# Minibinder variants against an NC10 nucleotidyltransferase domain protein

The starting design is an 81-residue helical minibinder set against a polymerase beta nucleotidyltransferase domain-containing protein from an unclassified member of candidate division NC10. All structures and mutation effects described here come from computation, not from experiment.

Target sequence: MPDRKPWTLDEIRERLAPHLKAAGARRAIIFGSYARGEADAWSDLDLVIIADTSLPFPERFKSFRGVFEAYRRAMEILVYTPDEFSHMIEAENPFIEQVLKDGVTIYEG

Starting design: QNYSPEAREFLRLLRARDFDGALELIERVVDRAAASGDPRARAFARFYRFLEGYPGYAQLVFFLAKANRREVLSIIAELEQ

Backbone model:
């Protein structure tokens, strides 16, 4: 069946939570059109993940391959460590402020 | 559908996942927006310029531009007026 309808937030939580847990996410936050309720069939799922990692930033998504495989649609992931996330909050980073204002937490470990 | 050449290039760069090309285009749009008389365009520019000091700058810009592509297209169109 062509999946032209976006998953509901409940579907995203139920289906992705086990994979986020297995990959060691501390928190996962939806951002963008899904968080605003504006998603259509062509929208990416934009996900900000907080997790412990020693990987360089461009490599961090590899720890979450199971999440990509479970979703099987267009998805973008950014991964920050808890320390990076806290620093960005303290610095009043406008991206993080927007994530906190408009984002929807779908997992918290 | 009747996007300007710059808007069409933006969408092409997103489809190609061309991080460096998208960053270059967004930086040019940001520079023009920062010089604009329109407060919305200047706010757009401040948002993107603030990202420069944080981890994963090129990936972050791509992520945000793709997630907010309607806004980027609107700014491009406005700056062409």
């Amino acid at each position: 069946m062509p999946d032209r309808k976006p998953w509901t937030l409940d579907e995203i939580r139920e289906r992705l939570a086990p994979h986020l847990k297995a990959a060691g996410a501390r928190r996962a936050i939806i951002f963008g059109s899904y968080a605003r309720g504006e998603a259509d069939a062509w929208s990416d799922l934009d996900l900000v993940i907080i997790a412990d990692t020693s990987l360089p930033f461009p490599e961090r998504f590899k720890s979450f391959r199971g999440v990509f495989e479970a979703y099987r649609r267009a998805m973008e992931i950014l991964v920050y460590t808890p320390d990076e996330f806290s620093h960005m909050i303290e610095a009043e980073n406008p991206f993080i402020e927007q994530v906190l204002k408009d984002g929807v937490t779908i997992y918290e470990g | 559908q009747n996007y300007s050449p710059e808007a069409r290039e933006f969408l092409r760069l997103l489809r190609a996942r061309d991080f460096d090309g998208a960053l270059e285009l967004i930086e040019r749009v940001v520079d023009r927006a920062a010089a604009s008389g329109d407060p919305r365009a200047r706010a757009f520019a401040r948002f993107y310029r603030f990202l420069e000091g944080y981890p994963g700058y090129a990936q972050l810009v791509f992520f945000l531009a793709k997630a907010n592509r309607r806004e980027v297209l609107s700014i491009i169109a406005e700056l062409e007026q």

In binder helix 4, F63 lies against target F31, D46, E76, L78 and F95, while L60 and L64 both meet target F95. From helix 3, F47 and F50 cover target P94, and the loop between these helices places Y54 on target M88 and N93, and P55 on target F57 and Y80. Binder R17, K66 and R70 form salt bridges with target E76, D44 and D40, respectively.

Each design is made from, and compared with, the best binder so far, called the template. The starting design is the first template.

## Design 1: F47K

Lysine replaces binder F47, whose ring rests on target P94. The design ranks worse than the template, and the model cannot place it reliably on the target. Aromatic rings pack well against proline, so this template may depend on that contact or on the support the ring gives its neighbours.

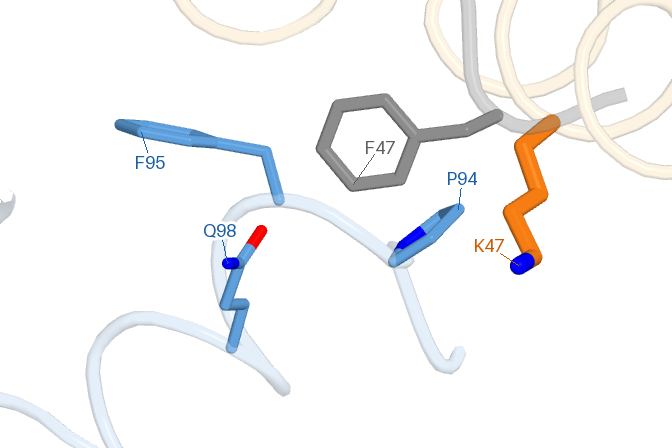
F47K overlaid on the template's pose, with the old side chain in gray, the new one in orange and target P94, F95 and Q98 in blue. Each close-up shows one of several predicted models, with close polar atoms joined by dashes; the text counts only contacts that most of the models share.

## Design 2: F50G

Binder F50, which contacts target N93 and P94 from helix 3, becomes glycine. Predicted affinity falls, and no dependable binding arrangement emerges. Glycine removes the whole side chain and tends to destabilize a helix, so lost packing and a looser backbone are both plausible causes.

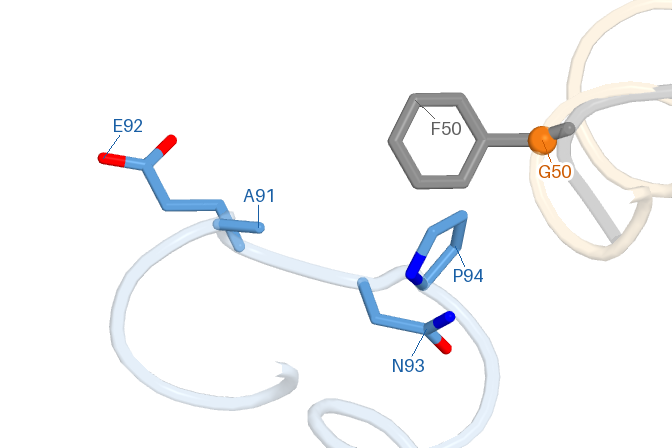
F50G overlaid on the template's pose, beside target A91, E92, N93 and P94.

## Design 3: F47K and F63H

This design combines F47K, over target P94, with histidine in place of binder F63, which sits among target F31, D46, E76, L78 and F95. By the model it is less likely to bind, and its position is uncertain. A smaller, more polar ring probably suits the hydrophobic part of that site poorly, but F47K already lowers the rank alone.

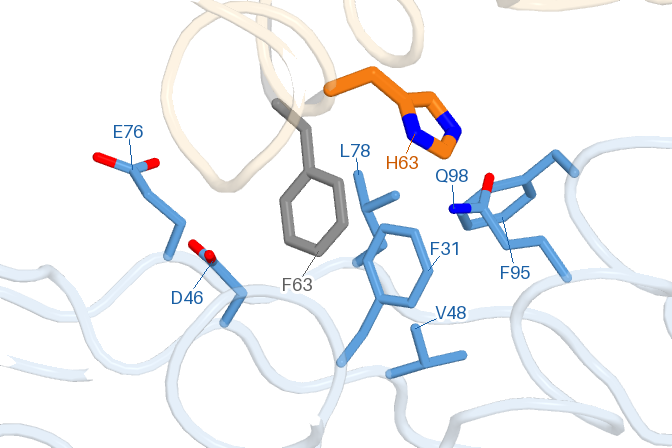
F63H overlaid on the template's pose, among target residues including F31, D46, E76, L78 and F95.

## Design 4: A67Y

Binder A67 in helix 4 only grazes target F31, G32, S33, R36 and D46, and here it becomes tyrosine. The result ranks worse, with no trustworthy set of contacts. If even a methyl group reaches the target, there may be too little room for a large ring without shifting the helix.

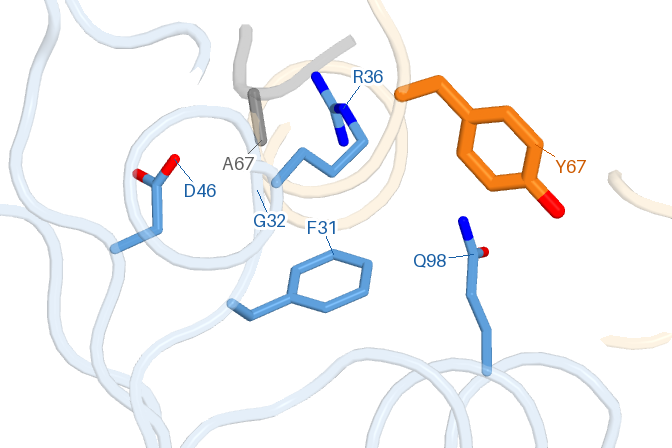
A67Y overlaid on the template's pose, near target F31, G32, R36, D46 and Q98.

## Design 5: R70L

Leucine takes the place of binder R70, the helix 5 residue that pairs with target D40. Predicted affinity falls, and the model is unsure where the binder sits. Leucine cannot form a salt bridge, which suggests that this template benefits from the charge pair.

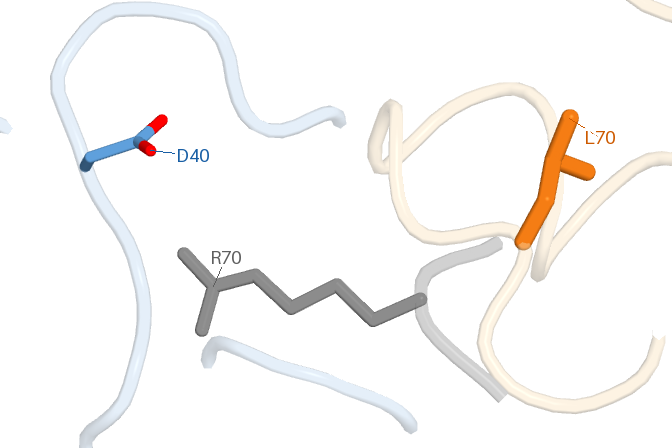
R70L overlaid on the template's pose, next to target D40.

## Design 6: F63R and K66N

Arginine replaces binder F63 in the site around target F31, L78 and F95, and asparagine replaces binder K66, the partner of target D44. The design ranks worse and has no well-defined placement. Despite the acids nearby, arginine may be a poor substitute for aromatic packing, though its effect cannot be separated from that of K66N.

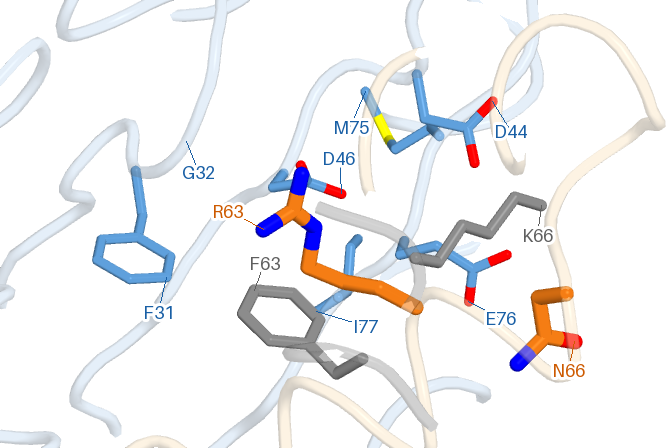
F63R and K66N overlaid on the template's pose, with target residues including F31, D44, D46 and E76.

## Design 7: G56V

Binder G56, a loop residue in marginal contact with target F57, becomes valine. The model finds this design less likely to bind and gives no reliable complex. Glycine allows backbone angles that a branched residue resists, so valine may distort the loop carrying binder Y54 and P55.

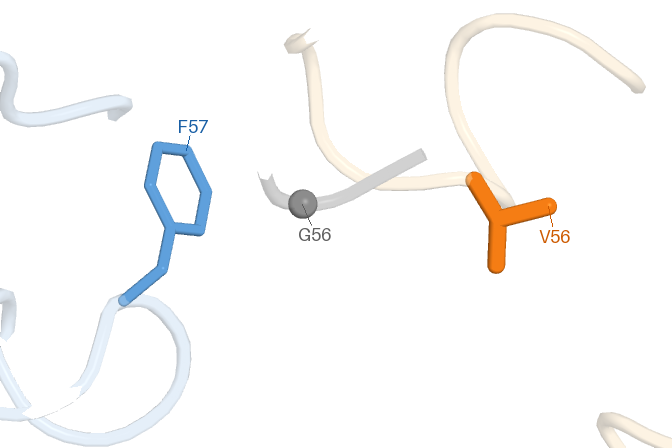
G56V overlaid on the template's pose, beside target F57.

## Design 8: R17H and F63D

Binder R17, salt-bridged to target E76, becomes histidine, and binder F63, packed against target F31, D46, E76, L78 and F95, becomes aspartate. Predicted affinity falls, leaving the contacts uncertain. Aspartate would put a negative charge beside two target acids, while a mostly neutral histidine would weaken the salt bridge. Either mutation could be responsible.

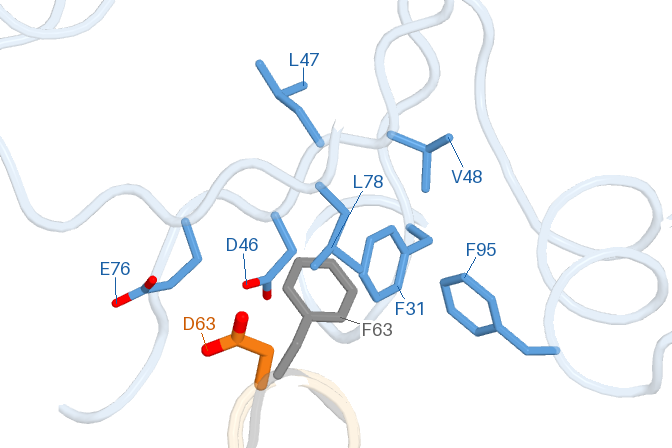
F63D among target residues including F31, D46, E76, L78 and F95.

## Design 9: F47Q and K66Y

Glutamine replaces binder F47 on target P94, and tyrosine replaces binder K66 at target D44. The pair ranks worse, and the model settles on no clear binding mode. Giving up an aromatic contact and a salt bridge together may be more than this template tolerates, but neither mutation is tested alone.

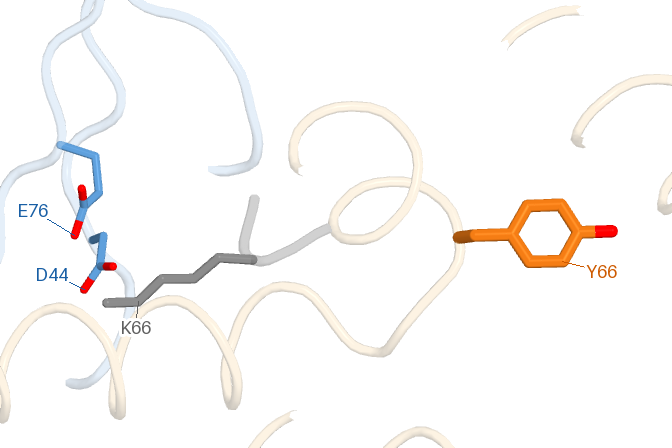
K66Y overlaid on the template's pose, near target D44 and E76.

## Design 10: I26M and F47K

Binder I26 in helix 2, which has no consistent target contact, becomes methionine, alongside F47K over target P94. This design is less likely to bind, by the model, and its orientation is unresolved. The outcome resembles that of F47K alone, so it says little about I26M.

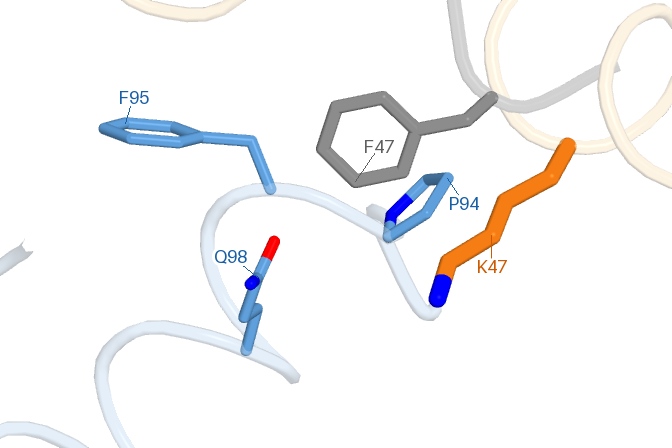
F47K overlaid on the template's pose, with target P94, F95 and Q98.

## Design 11: P55Q

Binder P55, nestled against target F57 and Y80, becomes glutamine. Predicted affinity falls, and the modelled complex is too uncertain to interpret. Proline both restrains a loop and packs well on aromatic faces, and flexible, polar glutamine probably does neither as well. The starting design remains the template.

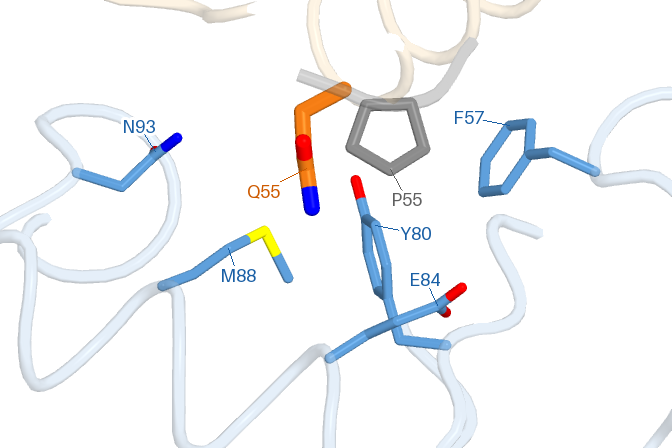
P55Q with target F57, Y80, E84, M88 and N93.

## Design 12: L60S and L64M

Binder L60 and L64, one turn apart in helix 4 and both touching target F95, become serine and methionine. The design ranks far better and becomes the template.

S60 still contacts target F95, and M64 reaches both target P94 and F95. Elsewhere, binder L51 gains packing on target F95, and binder P55 on target E84. A likely explanation is that a small residue and a flexible, unbranched one let the binder close around target P94 and F95 more snugly than two leucines do. This comparison alone cannot divide the credit.

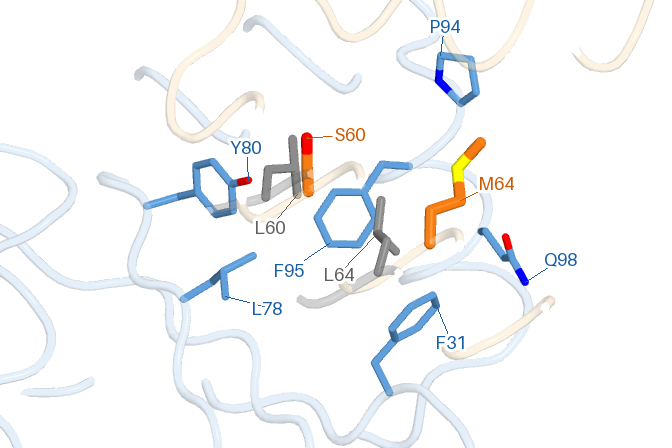
L60S and L64M with target F31, L78, Y80, P94, F95 and Q98.

## Design 13: M64L

Binder M64, lying across target P94 and F95, returns to leucine while S60 stays. Predicted affinity falls, so methionine is kept. Leucine touches target F95 and Q98 but no longer P94. This reversal isolates a contribution from M64, probably because its flexible chain can reach the proline, but leaves open how much S60 adds.

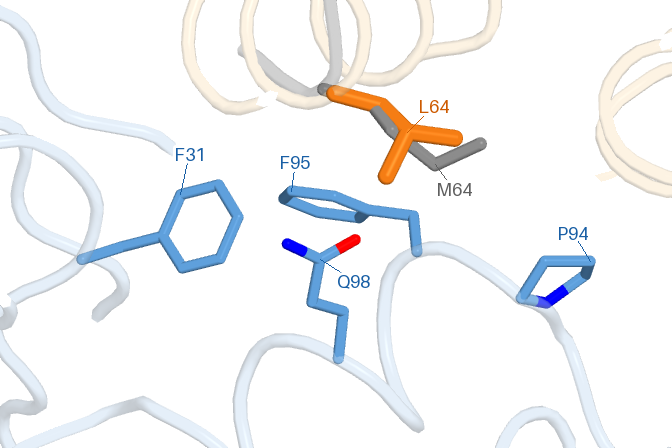
M64L beside target F31, P94, F95 and Q98.

## Design 14: Y54M and A67W

Methionine replaces binder Y54, which in this template rests on target M88 and A91, and tryptophan replaces binder A67, now against target F31. The design ranks far worse, and neither mutation is kept.

M54 contacts target Y80, N93 and F95 instead, while W67 spreads over target F31, G32, Q98, V99 and D102. Binder S60 gains a hydrogen bond to target Y80, but F63 loses target F95 and M64 loses target P94. The new contacts seem to come at the cost of central packing. Crowding at position 67 would also fit A67Y, although Y54M may share the blame.

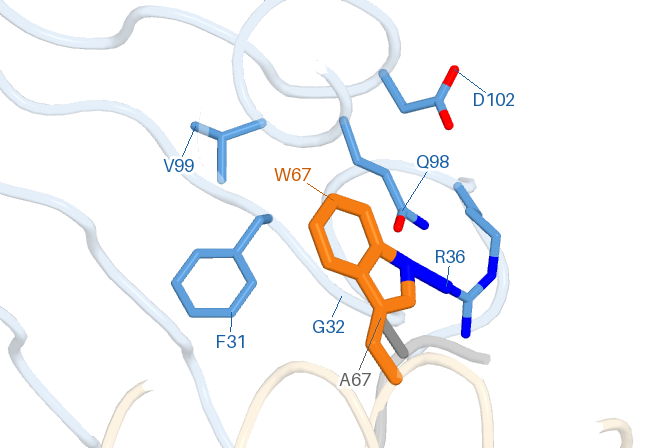
A67W with target F31, G32, R36, Q98, V99 and D102.

## Design 15: F47K and F50A

Binder F47, on target P94, becomes lysine, and binder F50, on target A91, N93 and P94, becomes alanine. Predicted affinity rises, and both mutations enter the template.

K47 and A50 each retain contact with target P94. Binder R17 gains packing on target E76, while binder A67 leaves target F31. Lysine's aliphatic stem can cover a proline, and alanine, unlike glycine, trims bulk while favoring a helix. Since F47K alone ranks worse on the starting design, its effect may depend on A50 or on the altered helix 4. Alternatively, F50A may simply outweigh a cost from the lysine.

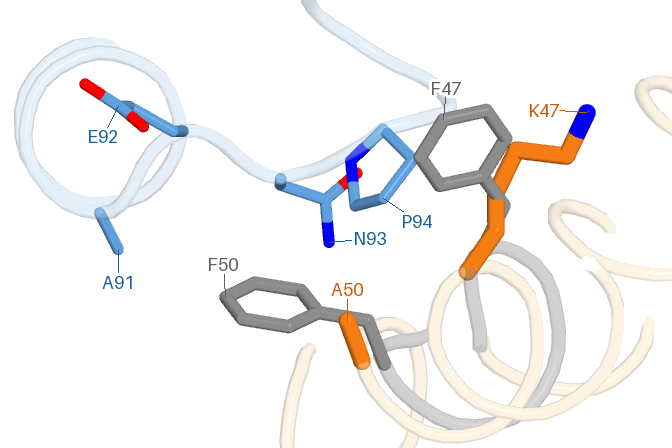
F47K and F50A near target A91, E92, N93 and P94.

## Design 16: K66E

Binder K66, which in this template forms salt bridges with target D44 and D46, becomes glutamate. By the model the design is more likely to bind, and it becomes the template.

E66 sits close to the like-charged target D46, so its own contact does not explain the gain. Around it, binder R17 leaves target E76 and gains a salt bridge with target D46, binder F19 settles against target E76, and binder Q59 loses target F57. Removing the lysine may open this acidic patch to R17, with the rearrangement outweighing the repulsion.

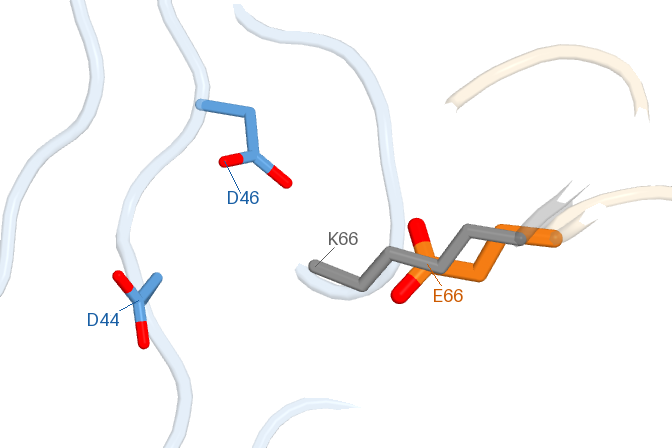
K66E beside target D44 and D46.

## The best-ranked design: F47K, F50A, L60S, L64M and K66E

Design 16 is the best overall. It ranks far better than the starting design, and its interface is predicted with confidence.

Final sequence: QNYSPEAREFLRLLRARDFDGALELIERVVDRAAASGDPRARAFARKYRALEGYPGYAQSVFFMAEANRREVLSIIAELEQ

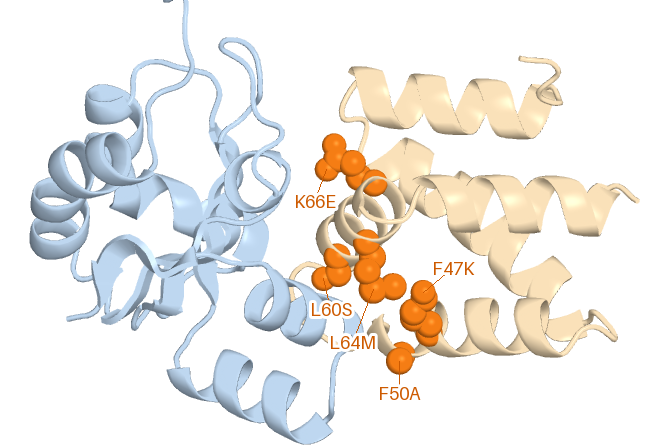
The whole final complex, with the target in pale blue, the binder in pale orange and side chains that differ from the start as orange spheres.

## What this target wants from a binder

The predictions favor a close fit around target P94 and F95, supplied by binder K47, A50, L51, S60 and M64. Methionine is preferred to leucine at 64. Small side chains at 50 and 60 belong to the better-ranked designs, although each arrives with a second mutation.

They also favor keeping binder F63 against target F31, L78 and F95. Every design with a polar or charged residue there ranks worse, though none isolates the change. In the binder loop, the preferred residues are proline at 55, against target F57 and Y80, and glycine at 56. Evidence is weaker for tyrosine at 54, which lies on target H87, M88 and A91.

At the target's acidic D44 and D46, placement of charge appears to matter more than its amount. The best model pairs both with binder R17, carries glutamate at 66 and rests binder F19 on target E76. Binder R70 is preferred to leucine in the starting design, although its salt bridge is absent from the final interface.

The predictions argue against large aromatics at binder position 67, glycine at 50, and added contacts that pull F63 and M64 away from target F95 and P94.